# Binder design against the SOS response-associated peptidase of Persicobacter

Target sequence: MCYHVNVNTNGKQISDQFDLSIPLGFHFPPIHHQSGFDFPQLPITTHQGVLQLASWGLVPEWVKSPDQAMSMKSATLNARAESIFQKPAFAESMVNRRCLVFLTGFFEWQAVGKNKYPFFIHCPERPIIPMAGIFSHDPLKISTNEKDMTFSIVTVQANALMSKIHNTKQRMPLILKDDQLSAWMAPESSQKTLKSLMLPYDGPMKAHSVKLRLQQGRFVNEATATDRVDYPALAFKQGRLF

Starting minibinder: MLDPEEREQFMALLNAFERNAKKIGDDETIKLVEFAKKSDDDEIIKEVVKVLSKKFKGNGSIKILLKTLL

In silico complex, binder last:
Amino acid sequence: MCYHVNVNTNGKQISDQFDLSIPLGFHFPPIHHQSGFDFPQLPITTHQGVLQLASWGLVPEWVKSPDQAMSMKSATLNARAESIFQKPAFAESMVNRRCLVFLTGFFEWQAVGKNKYPFFIHCPERPIIPMAGIFSHDPLKISTNEKDMTFSIVTVQANALMSKIHNTKQRMPLILKDDQLSAWMAPESSQKTLKSLMLPYDGPMKAHSVKLRLQQGRFVNEATATDRVDYPALAFKQGRLF
Amino acid sequence: MLDPEEREQFMALLNAFERNAKKIGDDETIKLVEFAKKSDDDEIIKEVVKVLSKKFKGNGSIKILLKTLL
């Protein structure tokens, strides 16, 4: 499942690439590596075409207590496309609350024997990658802003590259092509149309092994997170995964 | 042994157990979770998660979380 992200960009670059409105003073720090289990704020947009920050970990509007909301956030980081229309946590958002989540790449672990090795995955011709998402409004105002939104990243079965990297669960985020963005976000899009978009990305992708730093049992957001690191245990002579 | 991804998932489960224990005043579960969180021993973490998963098997939100993460 996709839980680890790279968002090494800014509001201007996102708004320029996707032709979005940017609110005055919009800013977020570079994210070299961030776990979704920290429920970070990430840049998203909706059909209204305004760039905004939203909290990762969707909280449905029917949630009644802060404790219930916090318990759900760890379970709502990803929404599996195969069941998204039937899950109580996601079904209402799929009606007309779809979004794009902007990443510059993501991380996933490959199992080799008893060990797992982290990889950075990115699209070399698409510096900013629009992931299909769904959102909800914060029903409990747990944040300091009544307009704060929560979101989930839609996931699909892995493509050829990601099936080799994420070999344990064979999942990937739903990456949209540029000609699919409007159909995903449009409130009037039918369930049939939306299902037709829920396919593994077939455009160019690259991946390389990295070293992700832990400090006191927590992942650290450091600029070296995407630097290539070669591991002897990986089978380089077998044609590289890239 | 737990890799870093598995350890994160187990920490998410421990946090859910602690929240539910606080709601019902279950001090023993709260103390057990705090012990496991501060532990640098993956076998202790795995054993505490195993025990508490059985204890909370009837809890709807924990059941969903277990199915999602594991």
């Amino acid at each position: 499942m996709c839980y680890h992200v790279n968002v090494n960009t800014n509001g201007k670059q996102i708004s320029d690439q996707f032709d979005l409105s940017i609110p005055l003073g919009f800013h977020f720090p570079p994210i070299h590596h961030q776990s979704g289990f920290d429920f970070p704020q990430l840049p998203i947009t909706t059909h209204q075409g305004v760039l905004q920050l939203a909290s990762w970990g969707l909280v449905p509007e029917w949630v009644k207590s802060p404790d219930q909301a916090m318990s759900m956030k760890s379970a709502t980081l990803n929404a599996r496309a195969e069941s998204i229309f039937q899950k109580p946590a996601f079904a209402e958002s799929m009606v007309n609350r779809r979004c794009l989540v902007f990443l510059t790449g993501f991380f996933e672990w490959q199992a080799v024997g008893k060990n797992k090795y982290p990889f950075f995955i990115h699209c070399p011709e698409r510096p900013i990658i629009p992931m299909a998402g769904i959102f909800s409004h914060d029903p409990l105002k747990i944040s300091t802003n009544e307009k704060d939104m929560t979101f989930s990243i839609v996931t699909v079965q892995a493509n050829a590259l990601m099936s080799k990297i994420h070999n344990t669960k064979q999942r990937m985020p739903l990456i949209l092509k540029d000609d699919q963005l409007s159909a995903w976000m449009a409130p009037e899009s039918s369930q049939k149309t939306l299902k037709s978009l829920m396919l593994p990305y077939d455009g160019p992708m690259k991946a390389h092994s990295v070293k992700l730093r832990l400090q006191q049992g927590r992942f650290v957001n450091e600029a070296t997170a995407t630097d290539r690191v070669d591991y002897p245990a990986l089978a380089f002579k077998q044609g590289r995964l890239f | 042994m737990l890799d870093p991804e598995e350890r994160e998932q187990f920490m998410a489960l421990l946090n859910a157990f602690e929240r539910n224990a606080k709601k019902i005043g279950d001090d023993e579960t709260i103390k057990l979770v705090e012990f496991a969180k501060k532990s640098d021993d993956d076998e202790i973490i795995k054993e505490v998660v195993k025990v508490l998963s059985k204890k909370f098997k009837g809890n709807g939100s924990i059941k969903i979380l277990l199915k999602t993460l594991l």

All structures and binding changes here are computed predictions, not experimental observations.

## Pro4 to Glu, Arg19 to Glu, Leu69 to Met

What do two glutamates in the binder's helix 1 and a methionine in helix 4 do? They are expected to hurt. Neither the start nor this variant has a reliably predicted placement, so contacts cannot explain why. The start remains the working design.

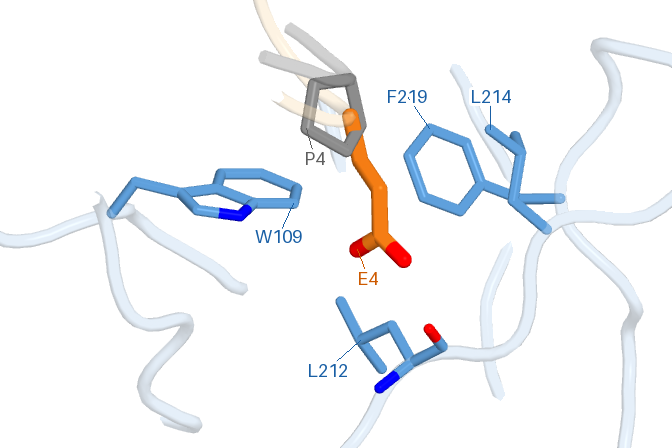
Pro4 to Glu near target Trp109 and Phe219, with the old side chain gray, the new one orange and target residues blue. The close-ups each come from a single predicted structure, whose polar contacts are dashed; only those that persist from model to model count as bonds in the text.

## Glu8 to Gln, Ala12 to Tyr

What if helix 1 loses a charge and gains a ring? This pair is also expected to hurt, and is dropped. Placement stays uncertain, leaving no contacts to interpret.

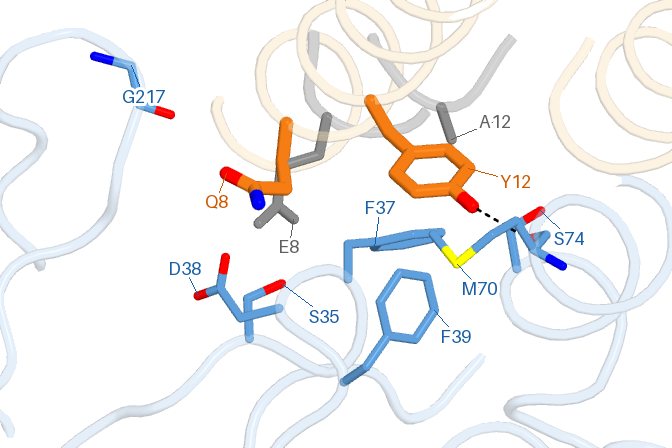
Glu8 to Gln and Ala12 to Tyr, with target Ser35 and Phe37.

## Ala16 to Thr, Lys23 to Arg, Ile64 to Phe

How do two helix 1 replacements fare with an aromatic in helix 4? They are expected to help, and become the working design. The binder now docks convincingly: Thr16 rests on target Ser71, Arg23 on target Asp67, and Phe64 against target Ala75, Thr76, Ala89 and Phe90. A broad ring plausibly suits that largely nonpolar patch, though all three replacements share the credit.

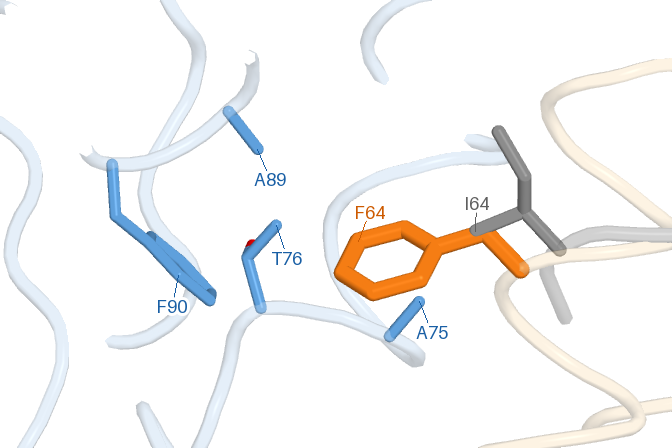
Ile64 to Phe, with target Ala75, Thr76, Ala89 and Phe90.

## Glu6 to Tyr, Arg19 to Lys, Phe64 to Val

What follows from tyrosine and lysine in helix 1, with a smaller residue at 64? The variant is expected to hurt badly and is discarded. Previously, Glu6 grazed target Lys116, Arg19 lay on target Met70 and Phe64 covered its patch; now placement is uncertain. Valine may be too short for that patch, but it is not tested alone.

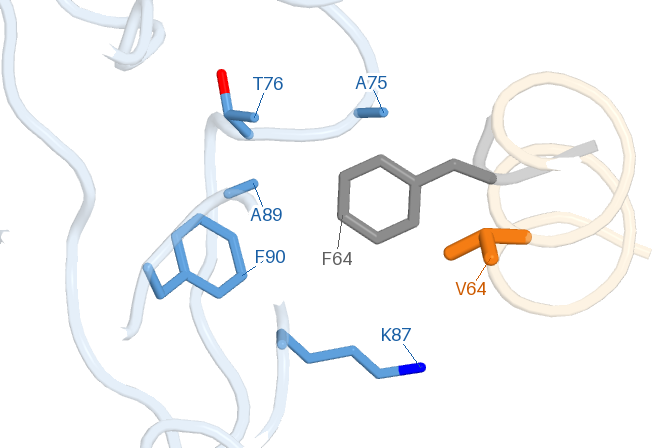
Phe64 to Val overlaid on the earlier pose, with target Ala75, Ala89 and Phe90.

## Thr16 to Ala, Ser61 to Asn

Does it matter if 16 reverts to alanine while helix 4 gains an amide? The pair is expected to help and is carried forward. Ala16 only brushes target Ser71, while Asn61 keeps serine's faint contact with target Gln68 but not Met72. Binder Arg19 gains a hydrogen bond to Ser71, perhaps given room by alanine, although binder Asp3 loses its salt bridge to target Lys116.

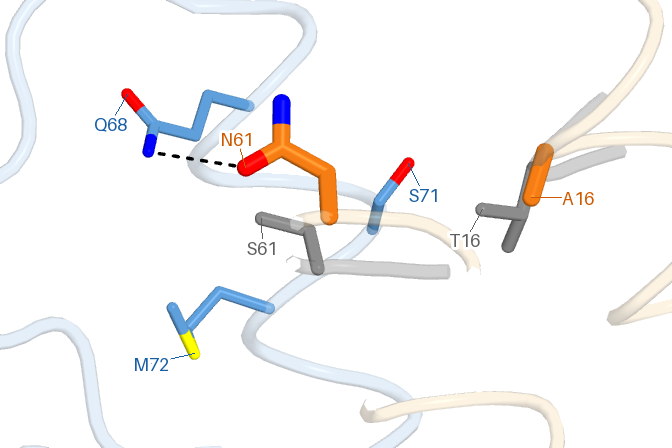
Ser61 to Asn and Thr16 to Ala, with target Gln68, Ser71 and Met72.

## Ala16 to Ile, Arg23 to Leu

How does helix 1 fare with two greasier side chains? They are expected to hurt considerably, and neither is kept. Ile16 skims target Ser71 and Ser74, while Leu23, like arginine before it, hardly reaches target Asp67. Binder Glu6 gains a salt bridge to target Lys116, but Arg19 loses its hydrogen bond and Leu65 leaves Ser74. Hydrophobic bulk probably suits this polar stretch poorly.

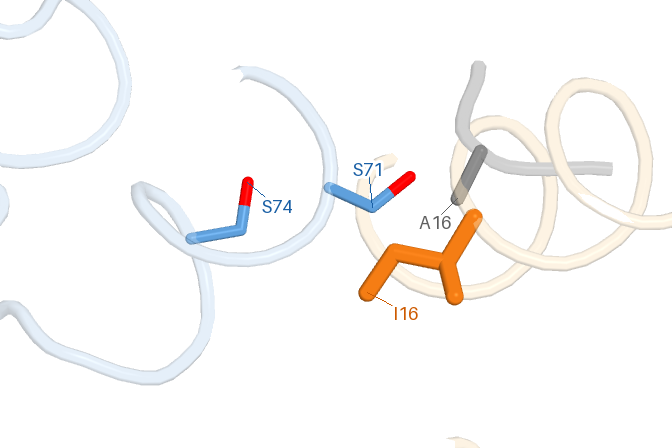
Ala16 to Ile, with target Ser71 and Ser74.

## Pro4 to Val, Arg7 to Tyr, Thr68 to Met

What about valine and tyrosine early in helix 1, plus methionine in helix 4? Together they are expected to hurt, so the working design stands. Position 4 trades target Leu214 for Trp109, keeping Phe219. Tyr7 still only grazes target Gly217, and Met68 meets target Ala75 as threonine did. Binder Glu5 loses a salt bridge to target Lys116, a possible cost.

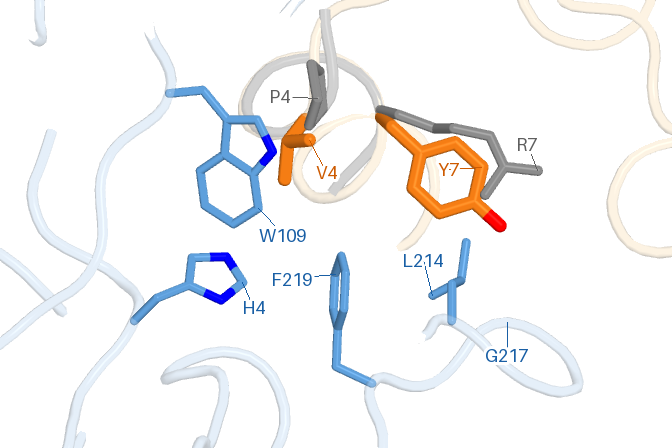
Pro4 to Val and Arg7 to Tyr, with the old binder overlaid on the new pose near target Trp109, Gly217 and Phe219.

## Glu8 to Ser, Ala12 to Trp

What happens when one helix 1 residue shrinks and another grows? This is expected to hurt severely, and is set aside. Glu8 had hydrogen-bonded to target His4 and Ser35 and touched Phe37 and Phe219, while Ala12 sat against Phe37. The variant has no dependable pose. Serine may fall short of those partners, and tryptophan may crowd Phe37.

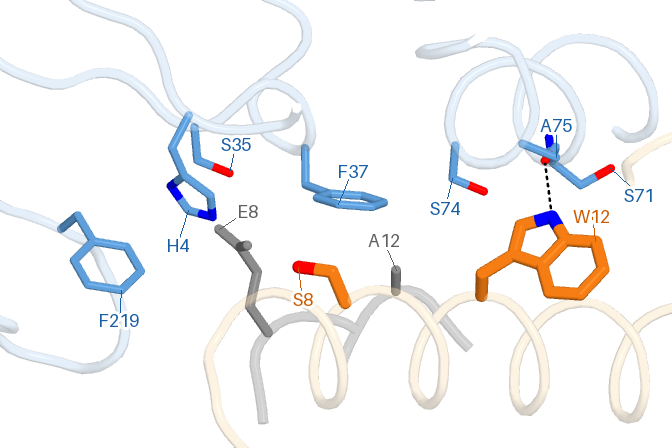
Ala12 to Trp and Glu8 to Ser, with target His4, Ser35 and Phe37.

## Pro4 to Ile, Leu65 to Met

How do nonpolar swaps in helices 1 and 4 turn out? These are expected to hurt and are not adopted. Ile4 moves from target Leu214 to Trp109, retaining Phe219, and Met65 contacts target Ser71 instead of Ser74 and Ala75. Target Lys116 switches its salt bridge from binder Glu5 to Asp3. This reshuffling offers no clear cause.

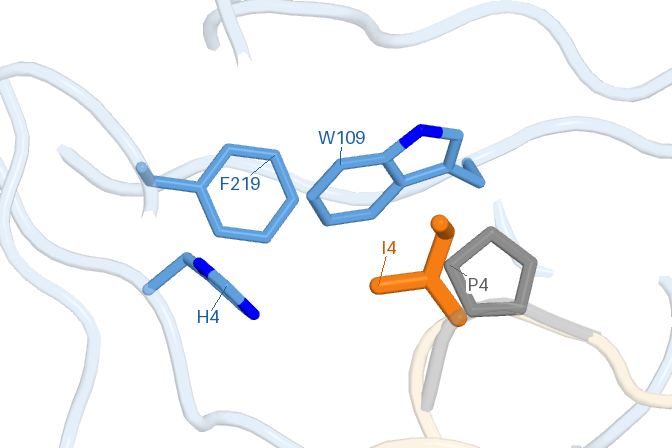
Pro4 to Ile, with the old binder overlaid on the new pose near target Trp109 and Phe219.

## Leu65 to Phe, Leu69 to Phe

What do two more rings on helix 4 bring? They are expected to hurt greatly, leaving the working design unchanged. Leu65 had rested on target Ser74 and Ala75, and Leu69 on target Tyr3 and Phe37. Docking now becomes uncertain, perhaps because two rings one turn apart are too bulky.

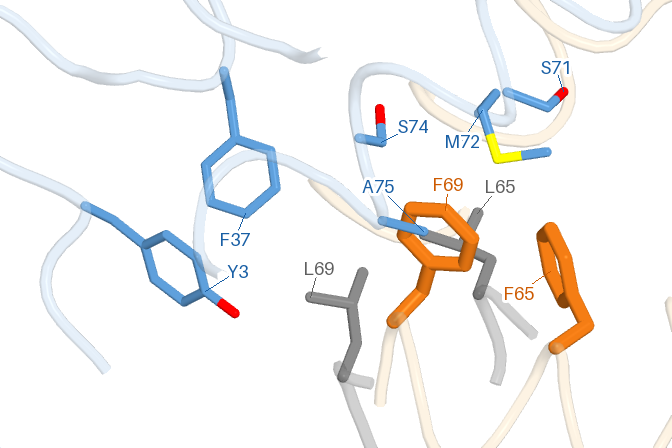
Leu65 to Phe and Leu69 to Phe overlaid on the earlier pose, with target Phe37, Ser74 and Ala75.

## Asp3 to Ser, Pro4 to Val, Thr68 to Met

What if valine and methionine return, now with serine in the opening loop? The trio is expected to hurt sharply and is dropped. Asp3 had touched target Lys116, Pro4 target Leu214 and Phe219, and Thr68 target Ala75; now no placement is reliable. Val4 and Met68 docked earlier alongside Tyr7, so removing the acid beside Lys116 may contribute.

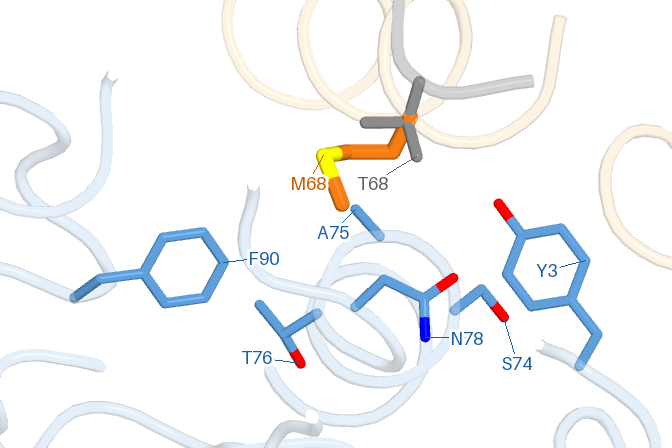
Thr68 to Met overlaid on the earlier pose, with target Ser74, Ala75 and Thr76.

## Pro4 to Val, Leu69 to Phe

How does valine in helix 1 combine with phenylalanine in helix 4? This pairing is expected to help and becomes the working design. Val4 again meets target Trp109 and Phe219. Phe69 keeps target Phe37, a plausible aromatic partner, and exchanges Tyr3 for Ser74. Binder Glu5 gives up its Lys116 salt bridge but hydrogen-bonds to the backbone of target Met1. Both replacements appeared in poorer variants, so context seems to matter.

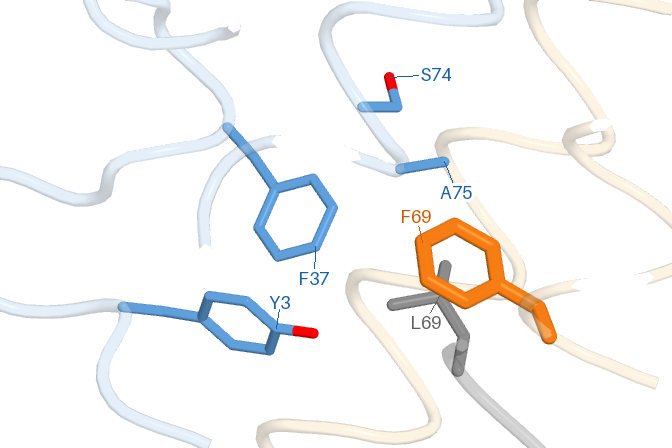
Leu69 to Phe, with target Tyr3, Phe37 and Ser74.

## Gln9 to Leu, Leu65 to Val

What comes of removing an amide from helix 1 and shortening 65? The variant is expected to hurt heavily and is discarded. Leu9 touches target Tyr3 and Phe37 but cannot make glutamine's hydrogen bond to Tyr3. Val65 keeps target Ser71, losing Ser74 and Ala75. Binder Arg23 also loses a salt bridge to target Asp67. The lost polar links may outweigh the added nonpolar contact.

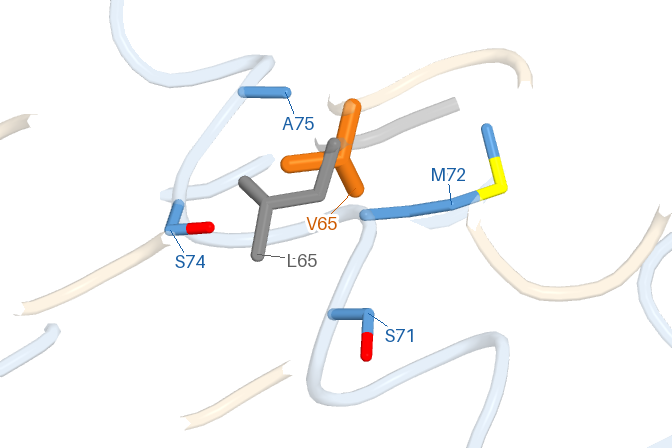
Leu65 to Val, with target Ser71, Ser74 and Ala75.

## Leu65 to Met, Leu70 to Ala

And methionine at 65, with a trimmed final residue? They are expected to help, and both join the working design. Met65 retains only target Ser71, while neither residue at 70 makes lasting contact. Binder Arg19 gains contact with target Asp67, but Glu5 and Asn61 lose hydrogen bonds. The contacts do not explain the improvement.

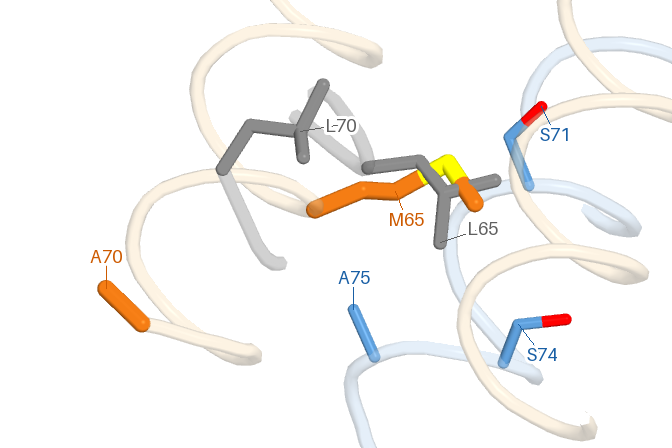
Leu65 to Met and Leu70 to Ala, with target Ser71, Ser74 and Ala75.

## Arg7 to Tyr, Lys46 to Ala

What if helices 1 and 3 each lose a positive charge? This is expected to hurt and is not kept. Neither original residue holds the target steadily; Tyr7 merely brushes target Gly217, and Ala46 stays clear. Direct contacts leave the result unexplained.

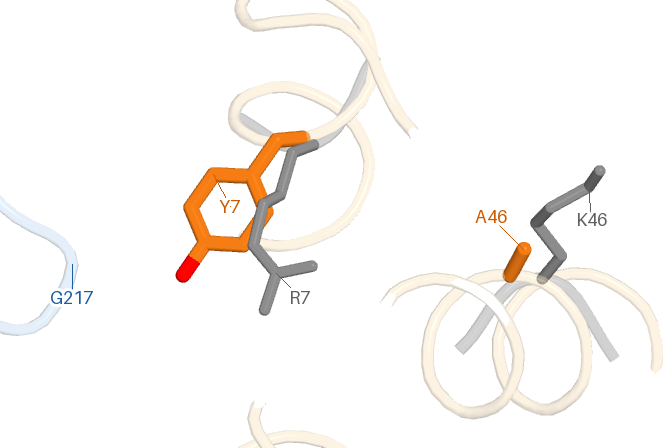
Arg7 to Tyr and Lys46 to Ala, with target Gly217.

## Lys54 to Glu, Lys67 to Asp

What about reversing two charges in helices 3 and 4? This is expected to make little difference, and the working design stays. Neither binder position has a persistent target contact before or after, which may explain the tolerance.

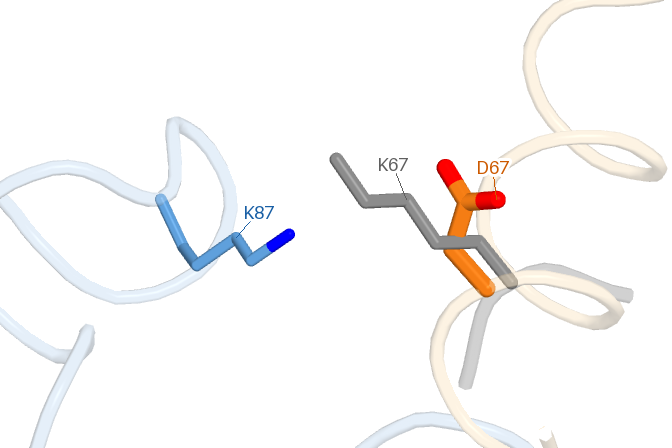
Binder Lys67 to Asp, with target Lys87.

## What this target wants from a binder

The best design carries Val4, Arg23, Asn61, Phe64, Met65, Phe69 and Ala70, and is predicted to bind far better than the start.

Final sequence: MLDVEEREQFMALLNAFERNAKRIGDDETIKLVEFAKKSDDDEIIKEVVKVLSKKFKGNGNIKFMLKTFA

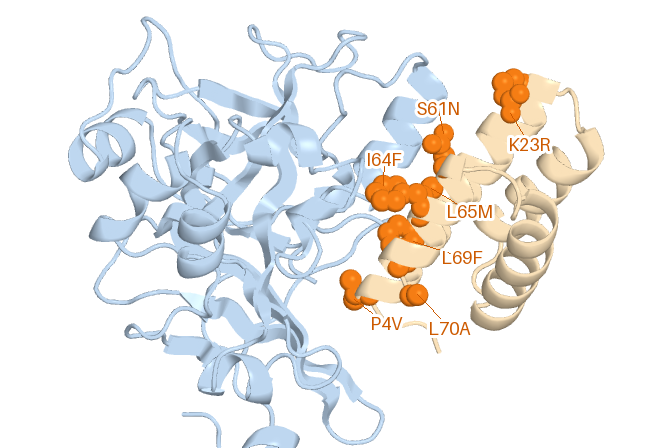
The final complex, with the target pale blue, the binder pale orange and side chains differing from the start as orange spheres.

The predictions favor an interface carried by helices 1 and 4, though no replacement was tested alone. On helix 4, they favor aromatics at 64, against target Met72, Ala75, Thr76 and Ala89, and at 69, against Phe37 and Ser74. Flexible Met65 meets target Ser71, and modest Thr68 meets Ala75.

Along helix 1 and the preceding loop, they favor acids at 3 and 5 for target Lys116 and Lys169, and compact, nonpolar Val4 against Trp109 and Phe219. Hydrogen bonds run from binder Glu8 to target His4 and Ser35, from Gln9 to Tyr3, and from Arg19 to Ser71.

The predictions argue against bulk at binder positions 12 and 16, valine at 64 or 65, rings at both 65 and 69, and stripping away those polar partners.